Scientist: Which surface of the target, a bacterial cytoplasmic protein, does this binder cover? Here are the sequences.

Target: MKFTEEFLRKAHKHSIFHHSEIMDSELCCCFYCQTNFDPEKILDWCDEEDPRGKTALCPNCGIDSVIGSKSGYPITAKDFIEEMYRFWFN

Starting minibinder, 65 residues: MREFFLRRAEIYRDFKVNVDRKLAEGRSGAEDQEEALRGTIRRFVAFARRKGFNDIADAAEALLR

Structure prediction before any mutation:
């Protein structure tokens, strides 16, 4: 199941400035290291003074590529995570 | 840990090479990928400085020039 580039671009907006959305999520993914994890595992944040909210860093690889389940994106679908990785990091 | 930050800086250098190639080729969407890469590098720089690795942060910041 391939995703459009528009879909992958919109999903990326949910990986930055998203503290509230992350804290409302039941599960997160990292689309760099392609893992799922509990939002309580997040230890470090960036953009702490930004009025749009802080940006999470992945607790496993440290890259700002975290998306929460509250976003509505299919963060447990292997194809979604793989296509996000390829589009943004390859 | 210092080695962790060195490895991540290397990842960002590799990503910049890929994005620069896509921009040179005129690939669709490459400008959005460049904007995202610049954002992740700026966040990494800030994080590395906060952890006291200013030399690593300086090297990564140079990628934005």
């Amino acid at each position: 199941m391939k995703f459009t580039e528009e879909f992958l671009r919109k999903a990326h907006k949910h990986s930055i400035f998203h503290h509230s959305e992350i804290m409302d999520s039941e599960l997160c993914c990292c689309f760099y290291c392609q893992t799922n994890f509990d939002p309580e595992k997040i230890l470090d944040w960036c953009d702490e003074e930004d009025p749009r909210g802080k940006t999470a860093l992945c607790p496993n690889c440290g890259i700002d590529s975290v998306i929460g389940s509250k976003s509505g994106y299919p963060i447990t679908a292997k194809d979604f995570i793989e296509e996000m990785y390829r589009f943004w990091f390859n | 840990m210092r080695e962790f930050f060195l490895r991540r800086a290397e990842i960002y250098r590799d990503f910049k090479v890929n994005v620069d190639r896509k921009l040179a080729e005129g690939r669709s969407g490459a400008e959005d990928q460049e904007e995202a890469l610049r954002g992740t590098i700026r966040r990494f720089v800030a994080f590395a400085r906060r952890k006291g690795f200013n030399d690593i942060a300086d090297a990564a910041e140079a990628l934005l020039r």

Colleague: It covers a patch of loops bordered by helices. Binder helix 1 lies against target Y32, C61 to I63, F89 and N90. Helix 2 runs from target R9, H12 and W88 across acidic loops carrying D44, D47, E48 and D64. All structures and binding outcomes here are computed, not measured.

Scientist: The first round is R50Q. Binder R50, in helix 2, hydrogen-bonds to the backbone of target W45 and forms a salt bridge with E48. Is predicted binding stronger or weaker?

Colleague: Weaker. Glutamine makes no lasting contact with the target. Being shorter and uncharged, it probably cannot hold this acidic loop as arginine does. The starting design remains the running best.

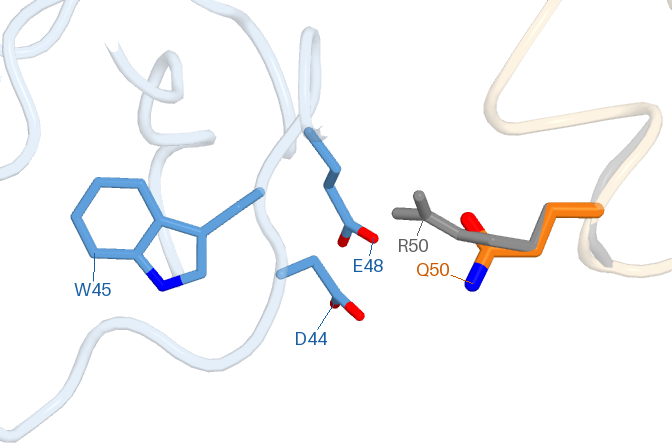
R50Q, with the old side chain in gray, the new one in orange, and target D44, W45 and E48 in blue. In every panel, a dashed line is a polar contact in that particular model; a bond that most other predictions lack is treated as absent in the text.

Scientist: Binder R43, in helix 2, rests against target I16, C46 and T55 and forms salt bridges with D47 and D64. True or false: R43F changes predicted binding very little.

Colleague: False; it deteriorates sharply, so R43 stays. The variant cannot be placed reliably on the target, leaving its contacts unknown. A phenyl ring has no charge to offer the aspartates, which likely explains the loss.

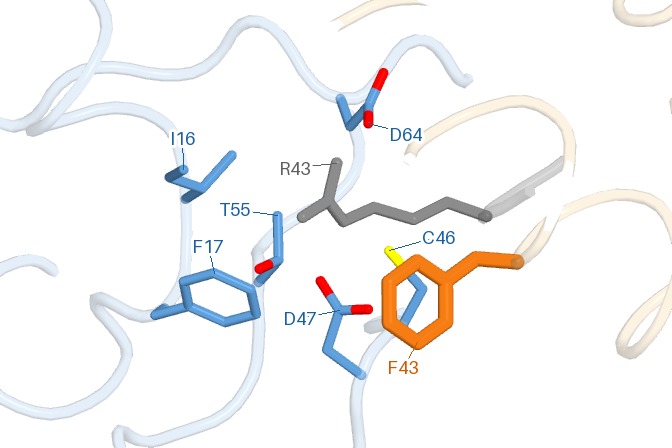
R43F with target I16, F17, C46, D47, T55 and D64.

Scientist: Binder D32, in helix 2, lies against target R9 and pairs with its charge. Would D32E disrupt binding?

Colleague: Yes, predicted binding weakens, and D32 stays. Glutamate keeps both interactions with R9. Elsewhere, binder R8 shifts its packing from target G62 to C61, and binder T40 settles against target D64. These small changes don't clearly explain the decline.

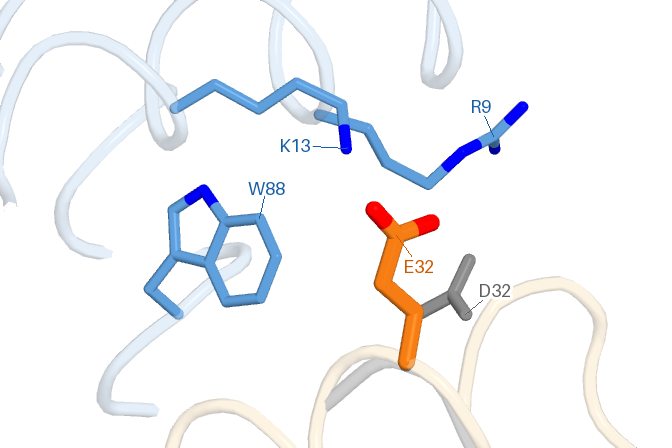
D32E with target R9, K13 and W88.

Scientist: R43L replaces the binder arginine that bridges target D47 and D64. Is it affinity-enhancing, affinity-reducing or affinity-neutral?

Colleague: Strongly affinity-reducing in the prediction, so it is set aside. No dependable bound arrangement emerges. Leucine can mimic part of arginine's hydrocarbon stem, but presumably leaves the target's carboxylates without a partner.

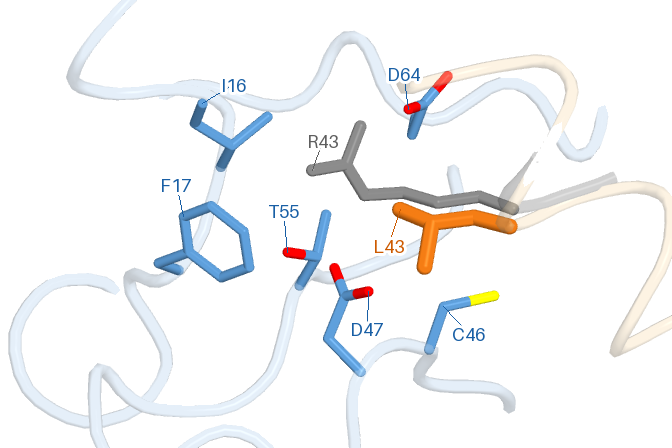
R43L, laid onto the earlier design's pose, with target I16, F17, C46, D47, T55 and D64.

Scientist: Binder K51, in helix 2, forms a salt bridge with target D44. Would leaving K51T off the panel mean missing a better binder?

Colleague: No; it is predicted to bind about the same, and K51 stays. Threonine has no persistent target contact, which suggests the bridge contributes little. Ion pairs open to water often gain barely more than they pay to shed that water.

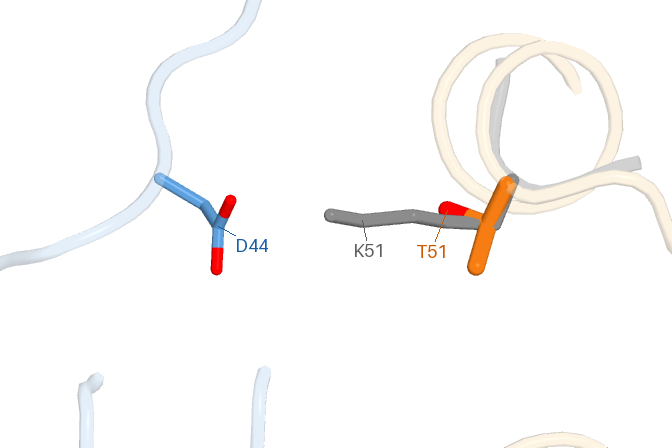
K51T with target D44.

Scientist: Binder A36, in helix 2, nestles against target H12 and W88. Pick the word for the A36P variant's binding: stronger or weaker?

Colleague: Weaker, by prediction, so alanine stays. Proline touches the same residues, while binder R8 loses its packing against target G62. Proline lacks the backbone amide hydrogen that helices use, so strain in helix 2 is a plausible cause.

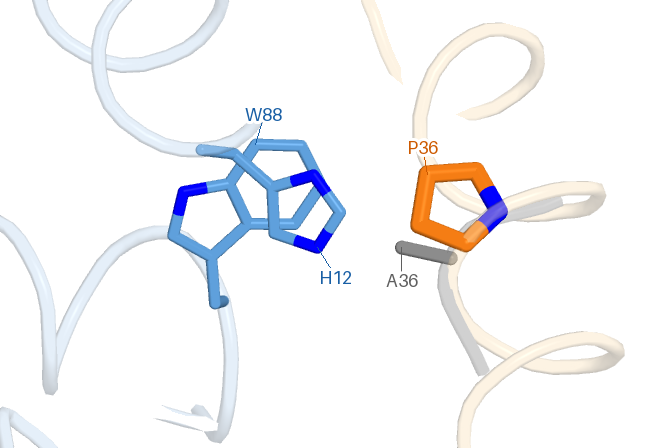
A36P with target H12 and W88.

Scientist: In helix 1, binder R8 lies against target G62 and hydrogen-bonds to its backbone. True or false: compared with the running best, R8Y changes binding very little.

Colleague: False; modelled binding deteriorates, and the edit is not kept. Tyrosine hydrogen-bonds to the backbone of target C61 and leans on C61 and I63. Its broad, rigid ring may suit this loop poorly, though the contacts alone don't show why.

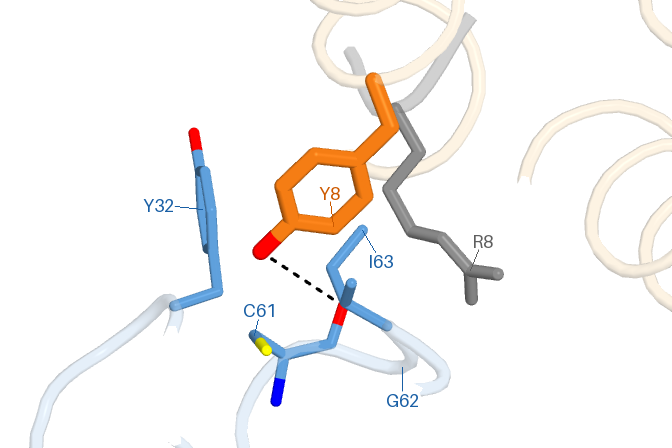
R8Y with target Y32, C61, G62 and I63.

Scientist: R43I puts isoleucine where the binder's arginine meets target I16, C46, T55, D47 and D64. Would that disrupt binding?

Colleague: Yes, severely, according to the prediction, and R43 stays. There is again no trustworthy placement on the target. With phenylalanine, leucine and isoleucine all faring so poorly, this site seems to need arginine's reach and charge, which hydrophobic bulk cannot replace.

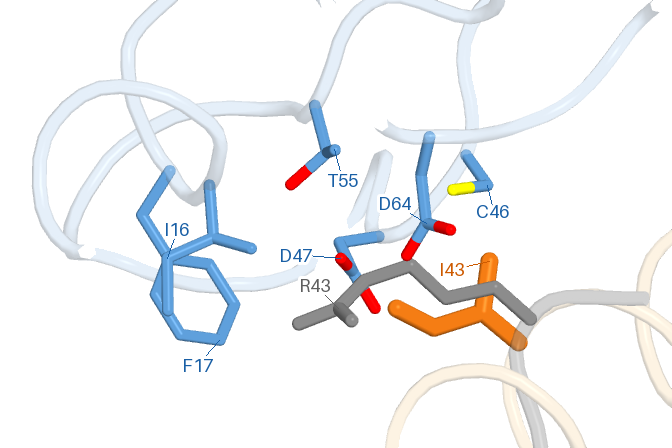
R43I with target I16, F17, C46, D47, T55 and D64.

Scientist: Binder T40, in helix 2, hydrogen-bonds to target D64. How would you categorise T40S: enhancing, reducing or neutral?

Colleague: It enhances predicted affinity by a large margin and becomes the running best. Serine keeps the bond to D64. Binder D32 gains contact with target W88, while binder R8 and Q33 stop packing against target G62 and F87, respectively. Losing threonine's methyl group may let the hydroxyl or the helix sit more comfortably, but the contacts don't account for so large a gain.

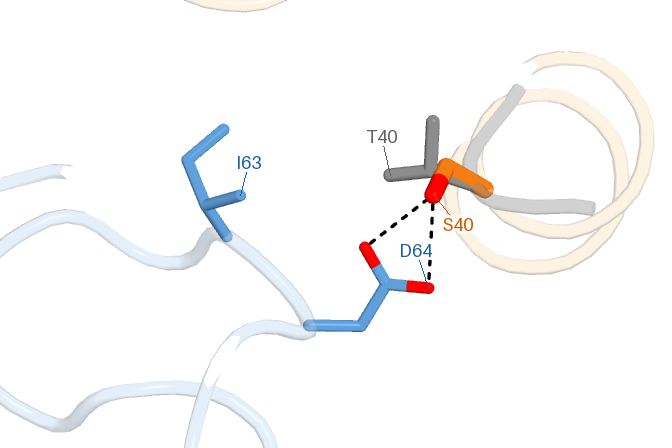
T40S with target I63 and D64.

Scientist: With S40 carried forward, the next round is A24D. Binder A24, in helix 1, has no regular contact with the target. Would skipping it mean missing a better binder?

Colleague: No; computed binding is about the same, and A24 stays. Aspartate doesn't engage the target either, so its charge is probably too distant to matter.

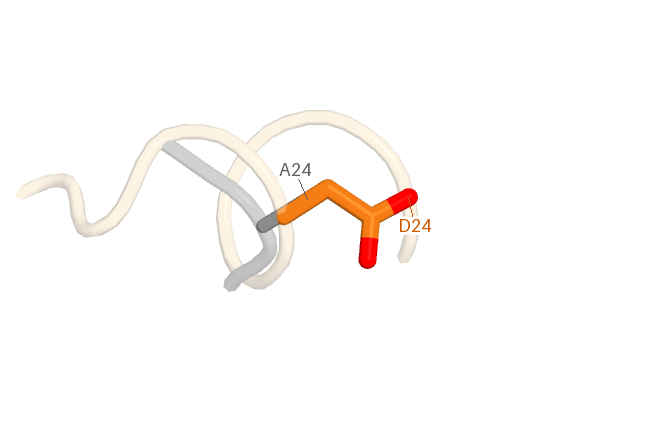
A24D, with no target residue close enough to be drawn.

Scientist: In the running best, binder R42 on helix 2 forms a salt bridge with target D47. Is binding stronger or weaker with R42K?

Colleague: Neither; the predictions are about equal, and R42 stays. Lysine holds no stable target contact. The lost bridge appears dispensable, perhaps because binder R43 already pairs with D47.

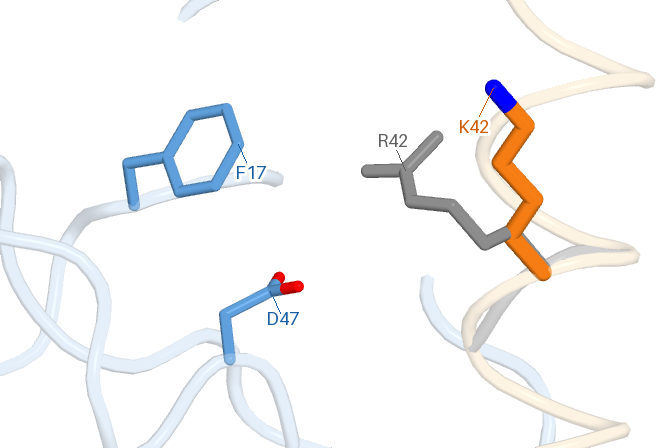
R42K with target F17 and D47.

Scientist: Binder F47, in helix 2, sits against target D44 and L57. True or false: F47M changes predicted binding very little.

Colleague: True, and F47 stays. Methionine covers the same residues, suggesting that a sizeable nonpolar side chain is enough here, with or without a ring.

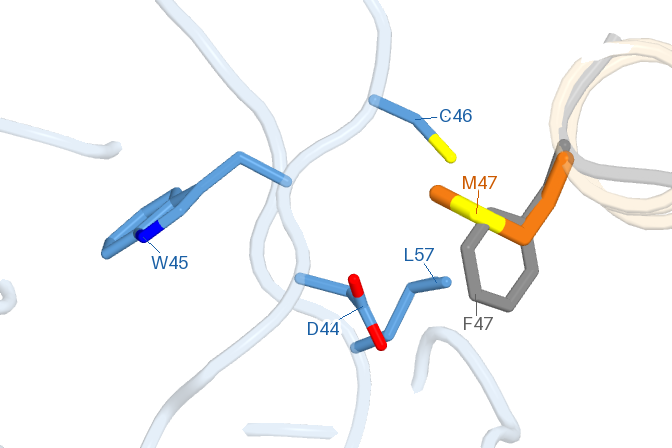
F47M with target D44, W45, C46 and L57.

Scientist: K51R exchanges the binder lysine paired with target D44 for arginine. Would it disrupt binding?

Colleague: No, predicted binding looks undisturbed, and K51 stays. Arginine keeps the D44 bridge, while binder R50 loses its bridge to target E48. Together with K51T, this suggests that position 51 is tolerant. It also hints that R50's value lies more in its backbone hydrogen bond than in pairing with E48.

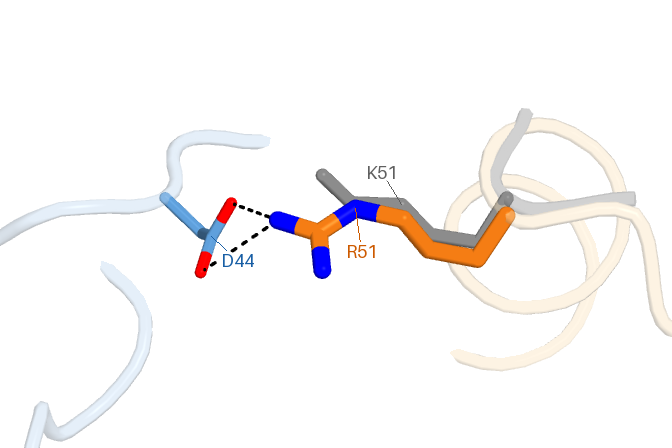
K51R with target D44.

Scientist: In the running best, binder R8 now hydrogen-bonds to the backbone of target C61 and touches I63. Categorise R8I: affinity-enhancing, affinity-reducing or affinity-neutral?

Colleague: Affinity-enhancing, as modelled, so it joins T40S in the running best. Isoleucine rests on target G62. Binder I11 regains contact with target I63, and binder Y12 gains a hydrogen bond to target D64. A compact nonpolar side chain may let helix 1 settle better than arginine or tyrosine does, although the tyrosine variant lacks S40, so that comparison is imperfect.

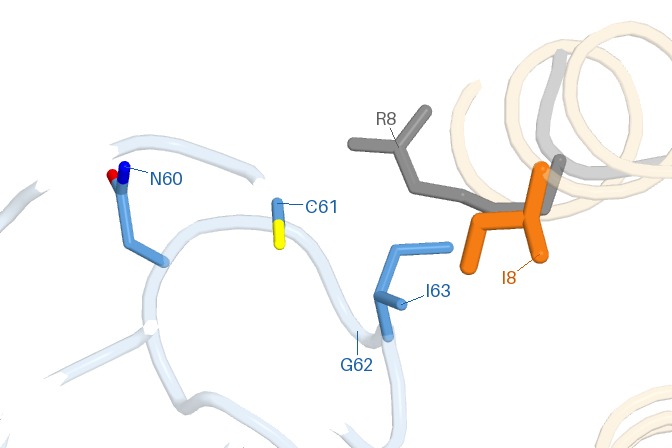
R8I with target N60, C61, G62 and I63.

Scientist: Binder E10, in helix 1, has no consistent partner on the target. If I omit E10Q from the panel, do I miss a better binder?

Colleague: No; it is expected to bind about the same, and E10 stays. Glutamine also finds no partner, so this charge seems unimportant to the interface.

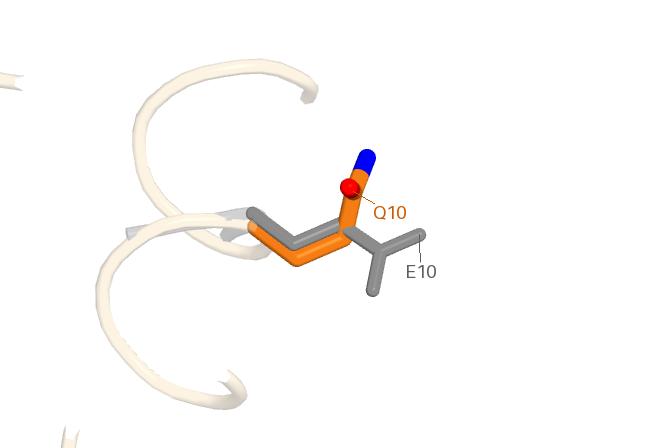
E10Q, with no target residue near enough to be drawn.

Scientist: Binder F4, in helix 1, lies over target C61 and G62. Which describes binding with F4K, stronger or weaker?

Colleague: Neither; it is predicted to be about equal, and F4 stays. Lysine only grazes target P59, N60, C61 and G62. The ring's packing probably adds little at this end of the helix.

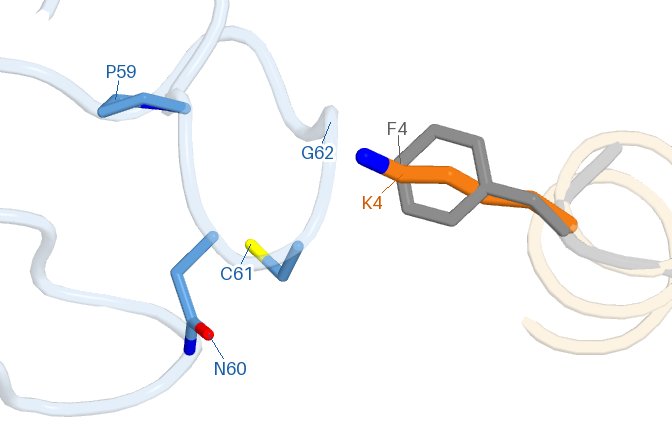
F4K with target P59, N60, C61 and G62.

Scientist: Binder D32 still has its salt bridge to target R9. True or false: compared with the running best, D32Q changes predicted binding very little.

Colleague: True, so D32 stays. Glutamine lies against R9 without the charge pairing, and binder N18 gains a hydrogen bond to the backbone of target F89. Either the bridge is worth little or the new contacts make up for it.

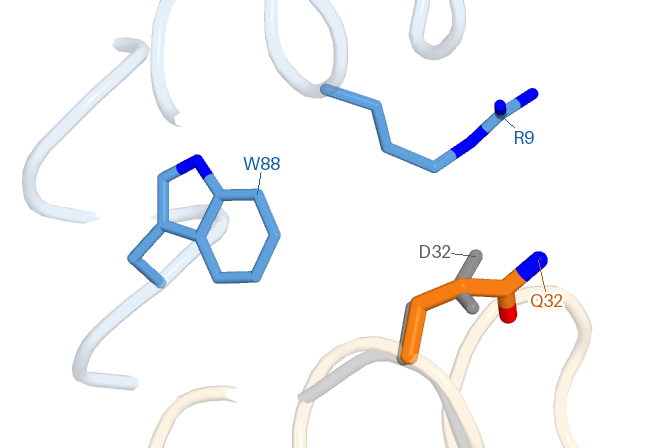
D32Q with target R9 and W88.

Scientist: Now take D32E with I8 and S40 in place, again replacing the binder aspartate paired with target R9. Would it disrupt binding?

Colleague: No, computed binding looks about the same, and D32 stays. Glutamate keeps the bridge and presses against R9. Binder N18 gains a hydrogen bond to the backbone of target F89 and contact with N90, while binder Q33 packs against target F87 again. The same edit lowers predicted binding in the starting design, so its effect seems to depend on the surrounding interface.

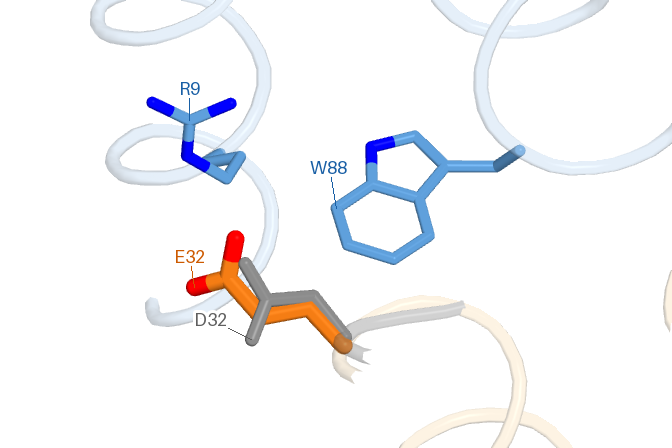
D32E with target R9 and W88.

Scientist: Which design ranks highest overall?

Colleague: The one carrying R8I and T40S. It is predicted to bind far better than the start, and its interface is modelled with confidence.

Final sequence: MREFFLRIAEIYRDFKVNVDRKLAEGRSGAEDQEEALRGSIRRFVAFARRKGFNDIADAAEALLR

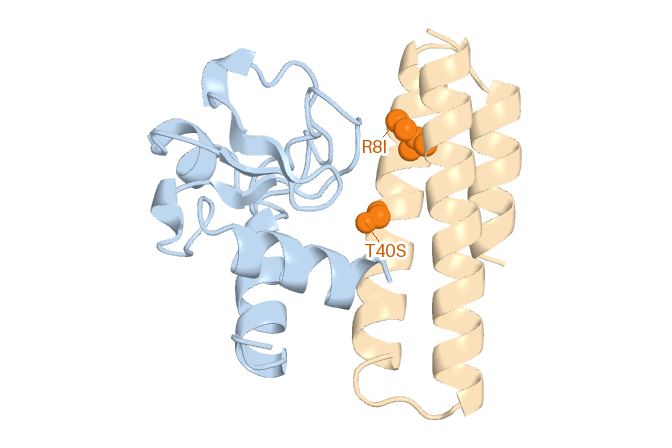
The whole final complex, with the target pale blue, the binder pale orange, and the changed side chains I8 and S40 as orange spheres.

Scientist: So what does this target want from a binder?

Colleague: The predictions favor well-placed partners for its acidic loops. Binder R43 is central, pairing with target D47 and D64. Target D64 also accepts hydrogen bonds from binder Y12 and position 40, where serine is much preferred to threonine. Arginine is favored over glutamine at binder position 50, where it reaches the backbone of target W45.

Elsewhere they favor compact nonpolar side chains: binder I8 against target G62, and binder A36 against target W88. Binder I11, Y12, F15, K22 and Q33 also line the interface, but no edit tests their importance.

A contact is not always a requirement. Binder position 47 accepts phenylalanine or methionine, and positions 4, 42 and 51 give up contacts at little predicted cost, while neither replacement at 32 improves on aspartate. The predictions argue against proline at 36, tyrosine at 8 and, above all, a hydrophobic replacement for R43.